User: The target is a DUF3253 domain-containing protein from Alphaproteobacteria.

Its sequence: MSENAPDKPADKLDPVAETILALLQEAGPGASIAPDAVARAFWRPRAKPSDPADGWRRYMNAVNQQARHLARAGRIEILRKGEPVEDPHAPIKGVIRLRLPQG

The starting 79-residue minibinder: SLEEIAEDIVDDYIENGGKDAMRSAAVNAKYAYPDELPDGDSAEEIIRLLPRVLEGVPEELQEAIREEAEEVIREELGQ

Folding the sequences together gives this model.
Amino acid sequence: MSENAPDKPADKLDPVAETILALLQEAGPGASIAPDAVARAFWRPRAKPSDPADGWRRYMNAVNQQARHLARAGRIEILRKGEPVEDPHAPIKGVIRLRLPQG
Amino acid sequence: SLEEIAEDIVDDYIENGGKDAMRSAAVNAKYAYPDELPDGDSAEEIIRLLPRVLEGVPEELQEAIREEAEEVIREELGQ
Repeated sequence: MSENAPDKPADKLDPVAETILALLQEAGPGASIAPDAVARAFWRPRAKPSDPADGWRRYMNAVNQQARHLARAGRIEILRKGEPVEDPHAPIKGVIRLRLPQG
Repeated sequence: SLEEIAEDIVDDYIENGGKDAMRSAAVNAKYAYPDELPDGDSAEEIIRLLPRVLEGVPEELQEAIREEAEEVIREELGQ
């Protein structure tokens, strides 16, 4: 309750969360992205030639965790079946997509 | 439930267009429904549910969506 964090990411964001925000800004107005697109984008510059083709999978849990963090902070919306989730603090069941807030 | 997974995959095709959206939905289902996909038999059961899930989809699209969904589900959720 005591935090006066600024509106922008002046505080340390997890690099995965930064990737979510960057991809959503690149996607344009009203576009949504799936969590695996984030995992792939996060992995791509970190991938080594010896990595398996599906090496991005190891970031999927982190992506989902950071998406919930950002939604709770009001930085993104989480979509279920095309609709924003009413309460990002409640458990979210099912396949999701991510979008910038439409406010 | 496995029916909810089939629904999410088909819904993503409809909402976001095409096979790439279904592939993302199938991939993400493994992480969204961790208790529902603990074994390899789930993929074939999900495929068996597709006709029921597709009943709400325009008839002219059902066969094409079913074929693409079967391929995606086997690739991403099968073994």

Where does the binder sit?

Reply: The site combines the target's helical residues, including D36, W56, R57 and M60, with strand residue R97 and loop residues such as R80, K81, K93, G94 and V95. Binder helix 1 sets acids against target R80 and K81, while helix 2 reaches from target D36 to G94 and V95. All structures and outcomes here are computed, not measured, and may be mistaken.

User: What does D12N do in binder helix 1?

Reply: Predicted binding is stronger, and this variant becomes the incumbent. The aspartate only grazes target R97, and the neutral asparagine grazes target V95 and R97. Such faint contacts do not explain the gain.

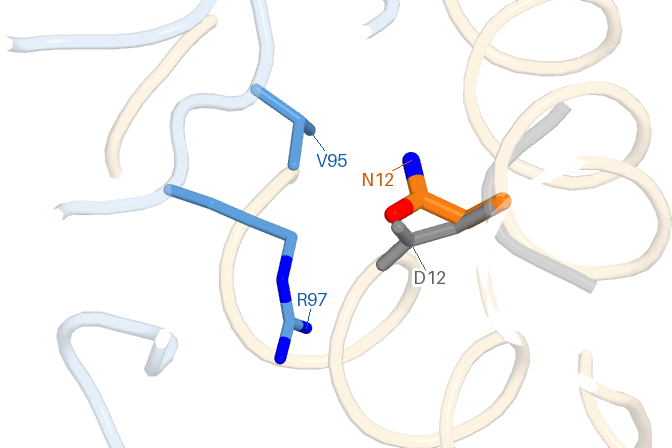
D12N near target V95 and R97, with the old side chain gray, the new one orange and target residues blue. Only one of the repeated predictions is pictured each time, with dashes for its possible hydrogen bonds; a bond that most other predictions lack is treated as absent in the text.

User: What about E4D and E7Y in helix 1, with Y33N in a loop?

Reply: The variant ranks worse and is dropped. Position 4 switches its salt bridge from target K93 to K81, and position 7 loses its light touch on K81. Position 33 trades packing against target K93 and G94 for a hydrogen bond to the G94 backbone. Binder D11 also loses its bridge to target K81. No single mutation can be blamed.

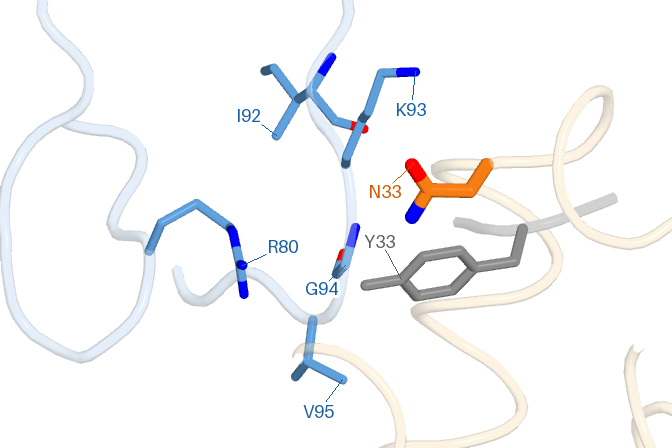
Y33N beside target K93, G94 and V95.

User: And E15A, in helix 1?

Reply: The ranking is about level, so the incumbent stays. Glutamate rests against target K81 and hydrogen-bonds to the G82 backbone, whereas alanine makes no lasting contact. Those glutamate interactions apparently bring little net benefit.

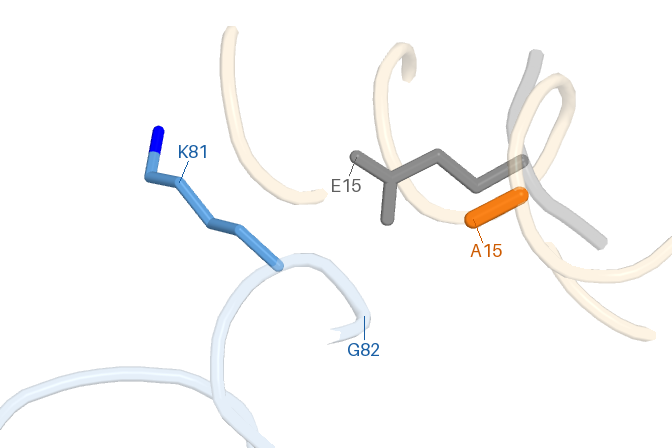
E15A near target K81 and G82.

User: How does D8I fare in the same helix?

Reply: It brings a large predicted loss and is discarded. Binder D8 forms salt bridges with target R80 and K81, lies against target V95 and hydrogen-bonds to its backbone. With isoleucine, the binder cannot be placed reliably. A hydrocarbon side chain offers none of that polar chemistry, which suggests the aspartate is an anchor.

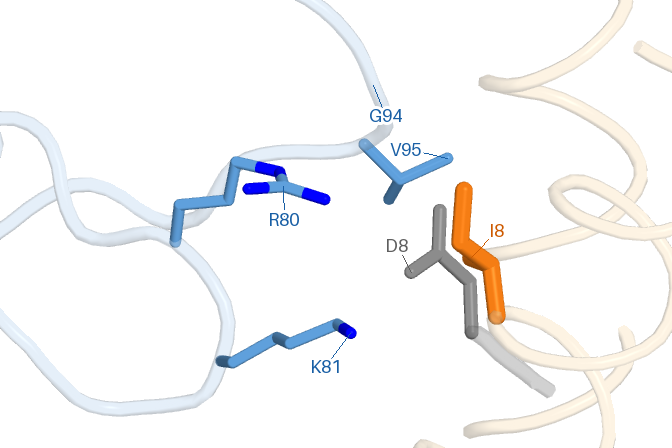
D8I with target R80, K81, G94 and V95.

User: What happens with E15Y?

Reply: This variant ranks better and takes over as incumbent. Glutamate's packing on target K81 and its hydrogen bond to target G82 give way to a tyrosine that merely brushes K81, so the contacts leave the improvement unexplained.

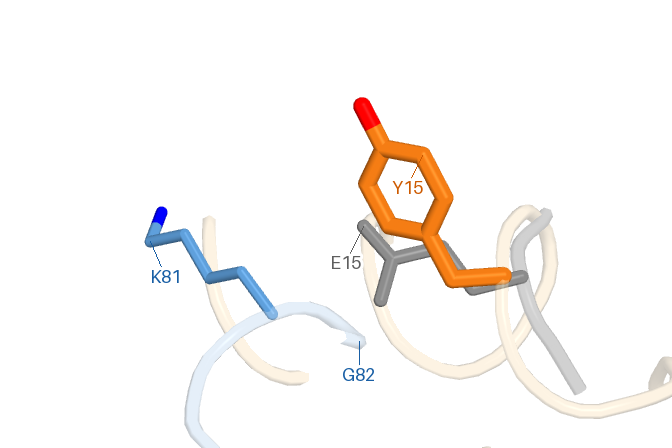
E15Y beside target K81 and G82.

User: And S24F, in helix 2?

Reply: Predicted binding is far weaker, so serine stays. Its hydroxyl hydrogen-bonds to target D36, while phenylalanine leans on target A34 instead. A bulky ring with no hydrogen-bond donor probably makes a poor neighbor for that acid.

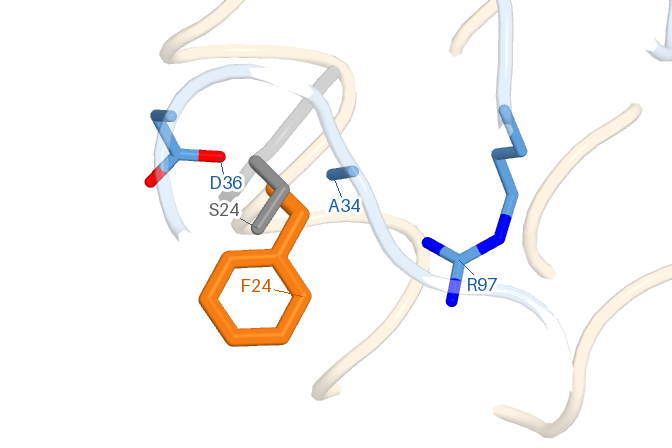
S24F among target A34, D36 and R97.

User: What comes of N12E and Y15I together with Q62R in helix 4?

Reply: A predicted gain, and all three enter the incumbent. Where asparagine hardly reaches target R97, binder E12 lies against it and forms a salt bridge, plausibly because it has both length and negative charge. Binder I15 packs against target K81, which tyrosine only skims. Position 62 has no steady target contact either way. This variant alone cannot divide the credit.

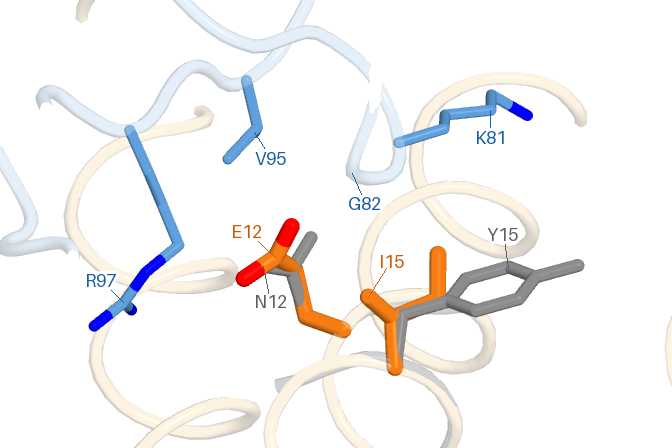
N12E and Y15I with target K81, G82, V95 and R97.

User: What if R62Q restores the glutamine?

Reply: Predicted binding is essentially unchanged, and the incumbent keeps R62. Neither side chain engages the target. The preceding gain therefore seems to come from position 12, position 15 or both.

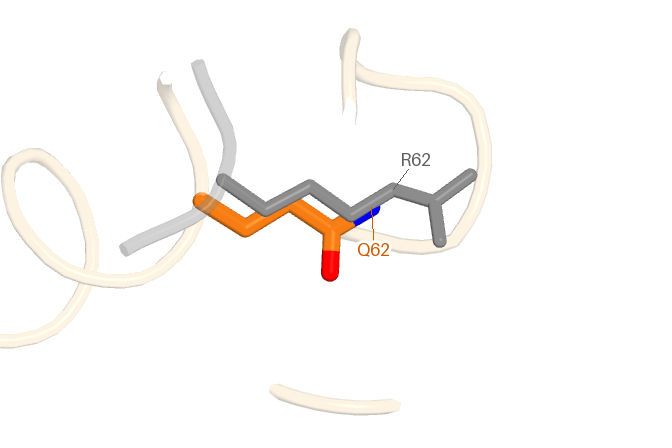
R62Q, with no target residue near enough to draw.

User: How about E4W in helix 1 with A32N in helix 2?

Reply: By the model, this variant is much less likely to bind, and it is set aside. Position 4 exchanges a salt bridge to target K93 for packing on K93 and G94. Position 32 gives up its fit against target G94 and V95 for a hydrogen bond to target N64. Lost charge pairing or crowding at the target loop could be responsible, but the mutations are not separated.

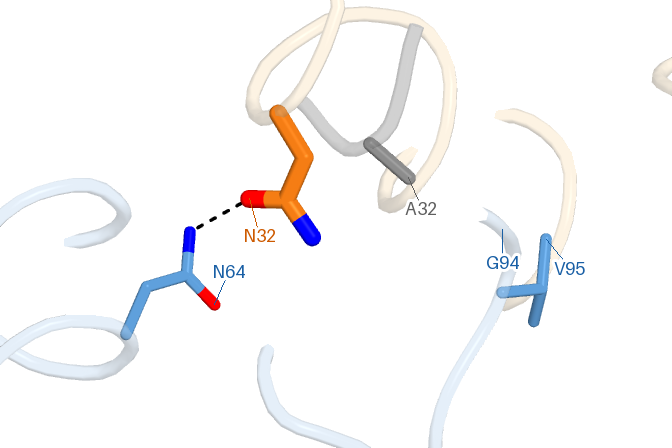
A32N near target N64, G94 and V95.

User: And S24H with the loop mutation P38K?

Reply: The pair ranks better and is carried forward. Histidine keeps the hydrogen bond that serine makes to target D36 and adds packing against target A34 and D36. Unlike phenylalanine, it offers a ring that can also donate a hydrogen bond. Position 38 stays clear of the target, so H24 is the likelier contributor, though an effect of replacing proline cannot be excluded.

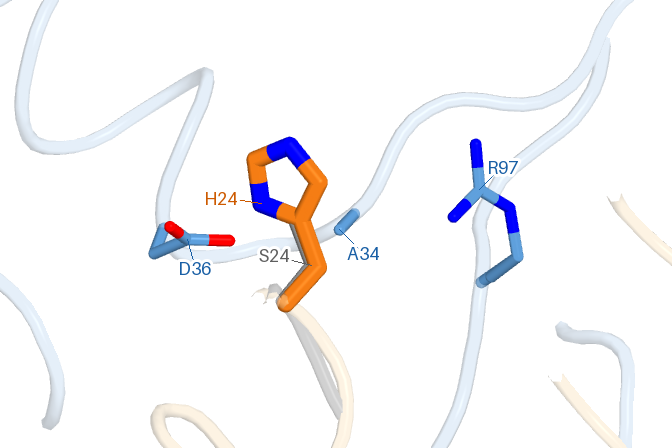
S24H with target A34, D36 and R97.

User: What does V27I do in helix 2?

Reply: It ranks about the same, and valine remains. Both side chains sit against target D36 and W56, so the extra carbon appears to be tolerated without adding anything useful.

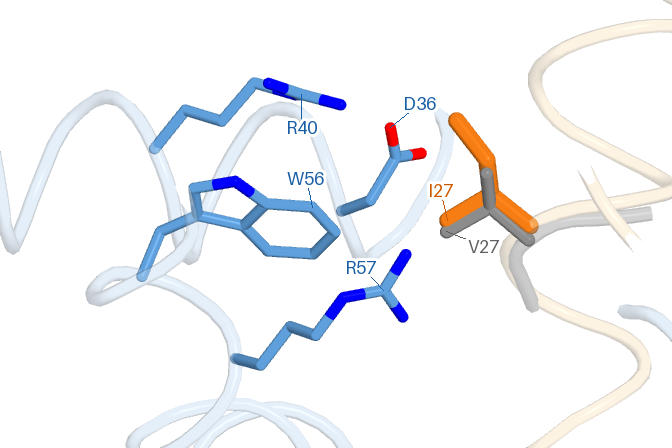
V27I among target D36, R40, W56 and R57.

User: What about H24D?

Reply: Predicted binding is weaker, so histidine is retained. Aspartate still touches target A34 and gains a salt bridge to target R97, but it loses the hydrogen bond to target D36 and puts a negative charge beside that acid. These costs seem to outweigh the new bridge.

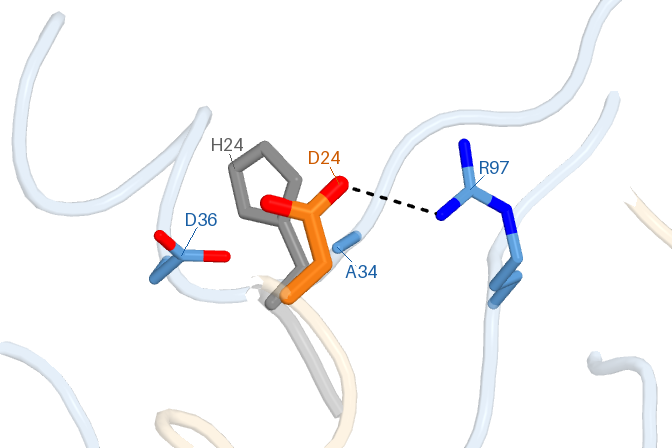
H24D beside target A34, D36 and R97.

User: And A29T, also in helix 2?

Reply: There is no real change in rank, and the mutation is not kept. Alanine and threonine each just brush target V95, consistent with a position at the margin of the interface.

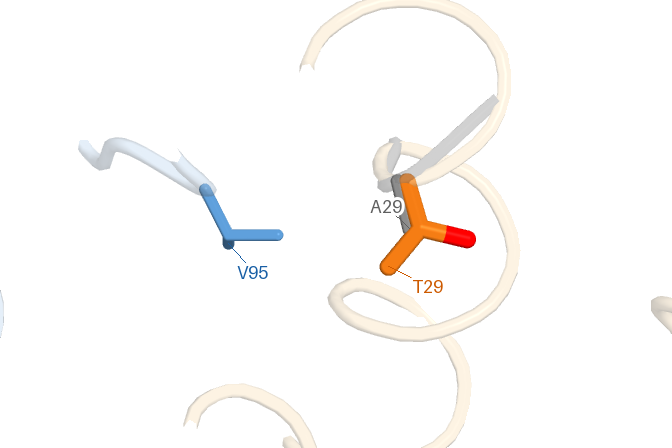
A29T near target V95.

User: How does H24D do when combined with V27E?

Reply: It ranks worse than the incumbent, which stands. Binder E27 keeps valine's packing on target D36 and W56 and adds a salt bridge to target R57, but binder Y31 loses its hydrogen bond to that arginine. Binder D24 again replaces a hydrogen bond to target D36 with a like charge. The added bridge evidently does not rescue the variant.

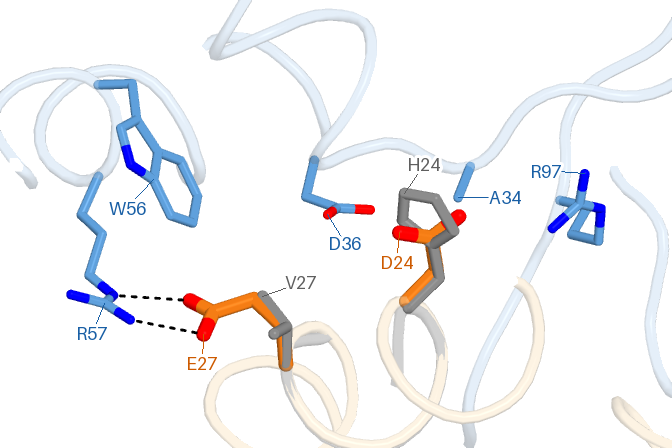
H24D and V27E with target A34, D36, W56, R57 and R97.

User: What about E12Q and N16L in helix 1, plus A32D?

Reply: The predicted loss is large, and none is adopted. In the incumbent, E12 pairs with target R97, N16 rests on that arginine, and A32 nestles against target G94 and V95. The variant has no trustworthy placement from which to read new contacts. Neutralizing E12 or pressing a charge against the target loop might each hurt, but the cause is unresolved.

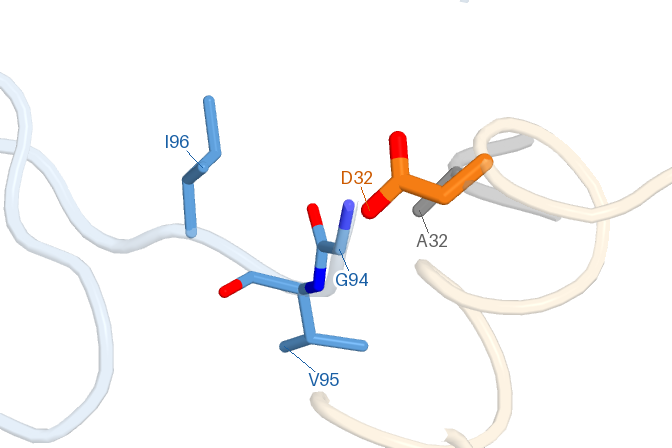
A32D by target G94, V95 and I96, with the variant overlaid on the earlier design's pose.

User: And I15W with N28Y in helix 2?

Reply: This variant ranks far worse and is rejected. Tryptophan keeps isoleucine's contacts with target K81 and G82 and adds a hydrogen bond to the K81 backbone. Binder N28 hydrogen-bonds to the side chain and backbone of target D36. Tyrosine abandons those bonds, spreading over target P35, M60, N64 and G94 through I96 and hydrogen-bonding to N64. Broader contact may be a poor trade for asparagine's precise fit, although W15 could share the blame.

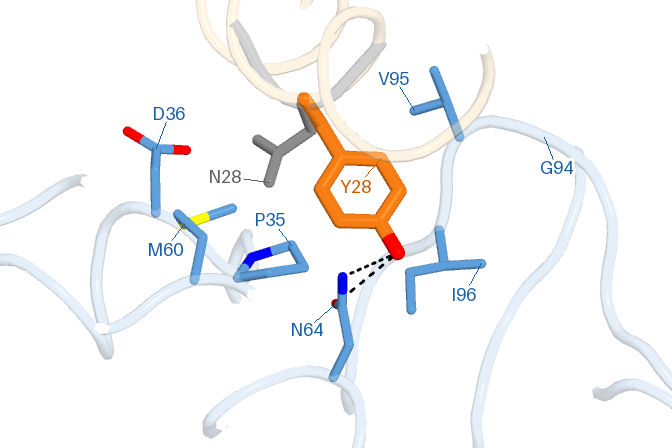
N28Y among target P35, D36, M60, N64 and V95.

User: What does I15S do?

Reply: The model makes it less likely to bind, so isoleucine stays. Packing against target K81 and G82 dwindles to a light touch, and binder D8 loses its salt bridge to target K81. Isoleucine may support the lysine's hydrocarbon stem in a way that small, polar serine cannot.

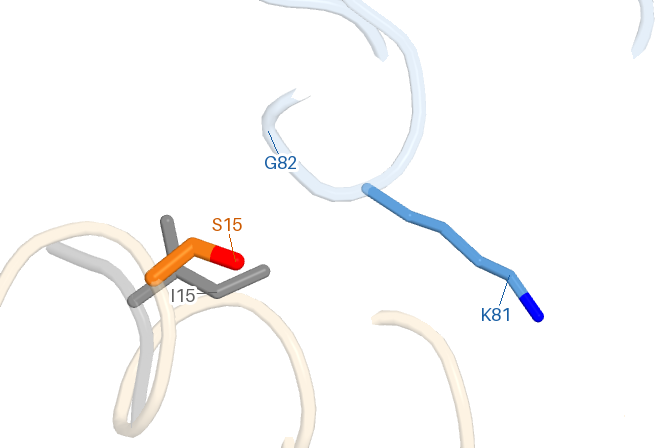
I15S beside target K81 and G82.

User: And E7I, in helix 1?

Reply: Predicted binding holds about steady, leaving the incumbent in place. Either side chain only skims target K81, so the charge here seems to matter little.

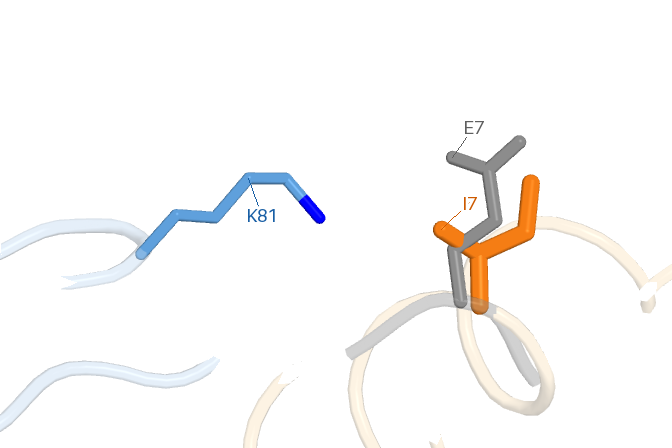
E7I near target K81.

User: Which design is best overall?

Reply: The incumbent carrying D12E, E15I, S24H, P38K and Q62R relative to the start. It ranks far better than the starting design, and its interface is predicted with confidence.

Its sequence: SLEEIAEDIVDEYIINGGKDAMRHAAVNAKYAYPDELKDGDSAEEIIRLLPRVLEGVPEELREAIREEAEEVIREELGQ

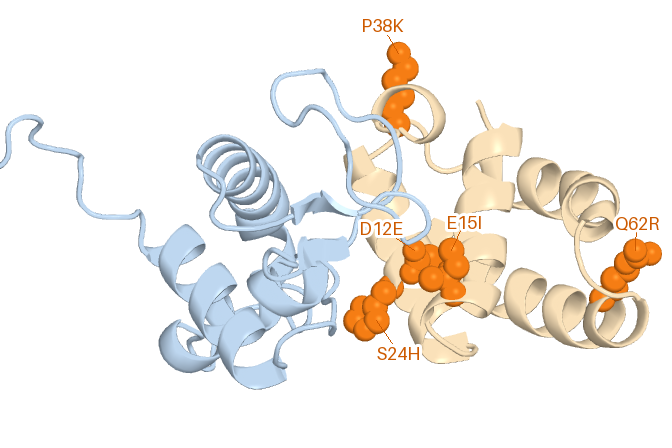
The whole final complex, with the target pale blue, the binder pale orange and side chains that differ from the start as orange spheres.

User: What does this target want from a binder?

Reply: Along helix 1, the predictions favor acids facing the target's basic residues. Binder D8, paired with target R80 and K81, has the clearest support, joined by D11 at target K81 and E12 at target R97. At position 15, isoleucine is favored over serine against target K81 and G82.

On helix 2, they favor hydrogen-bond donors facing target D36, namely binder H24 and N28, and valine or isoleucine at 27 against target W56. Binder Y31 meets target R57 and M60, while small A32 and aromatic Y33 cover the target loop from K93 to V95. The case for N28, A32 and Y33 rests on combined mutations, and that for Y31 on contacts alone.

The predictions argue against replacing D8 with a hydrophobic residue like isoleucine, putting phenylalanine or aspartate at 24 and, less certainly, enlarging 28 or 32. Positions 7, 29 and 62 tolerate the changes tried. New contacts tend to be a poor bargain when they cost the hydrogen bonds to target D36.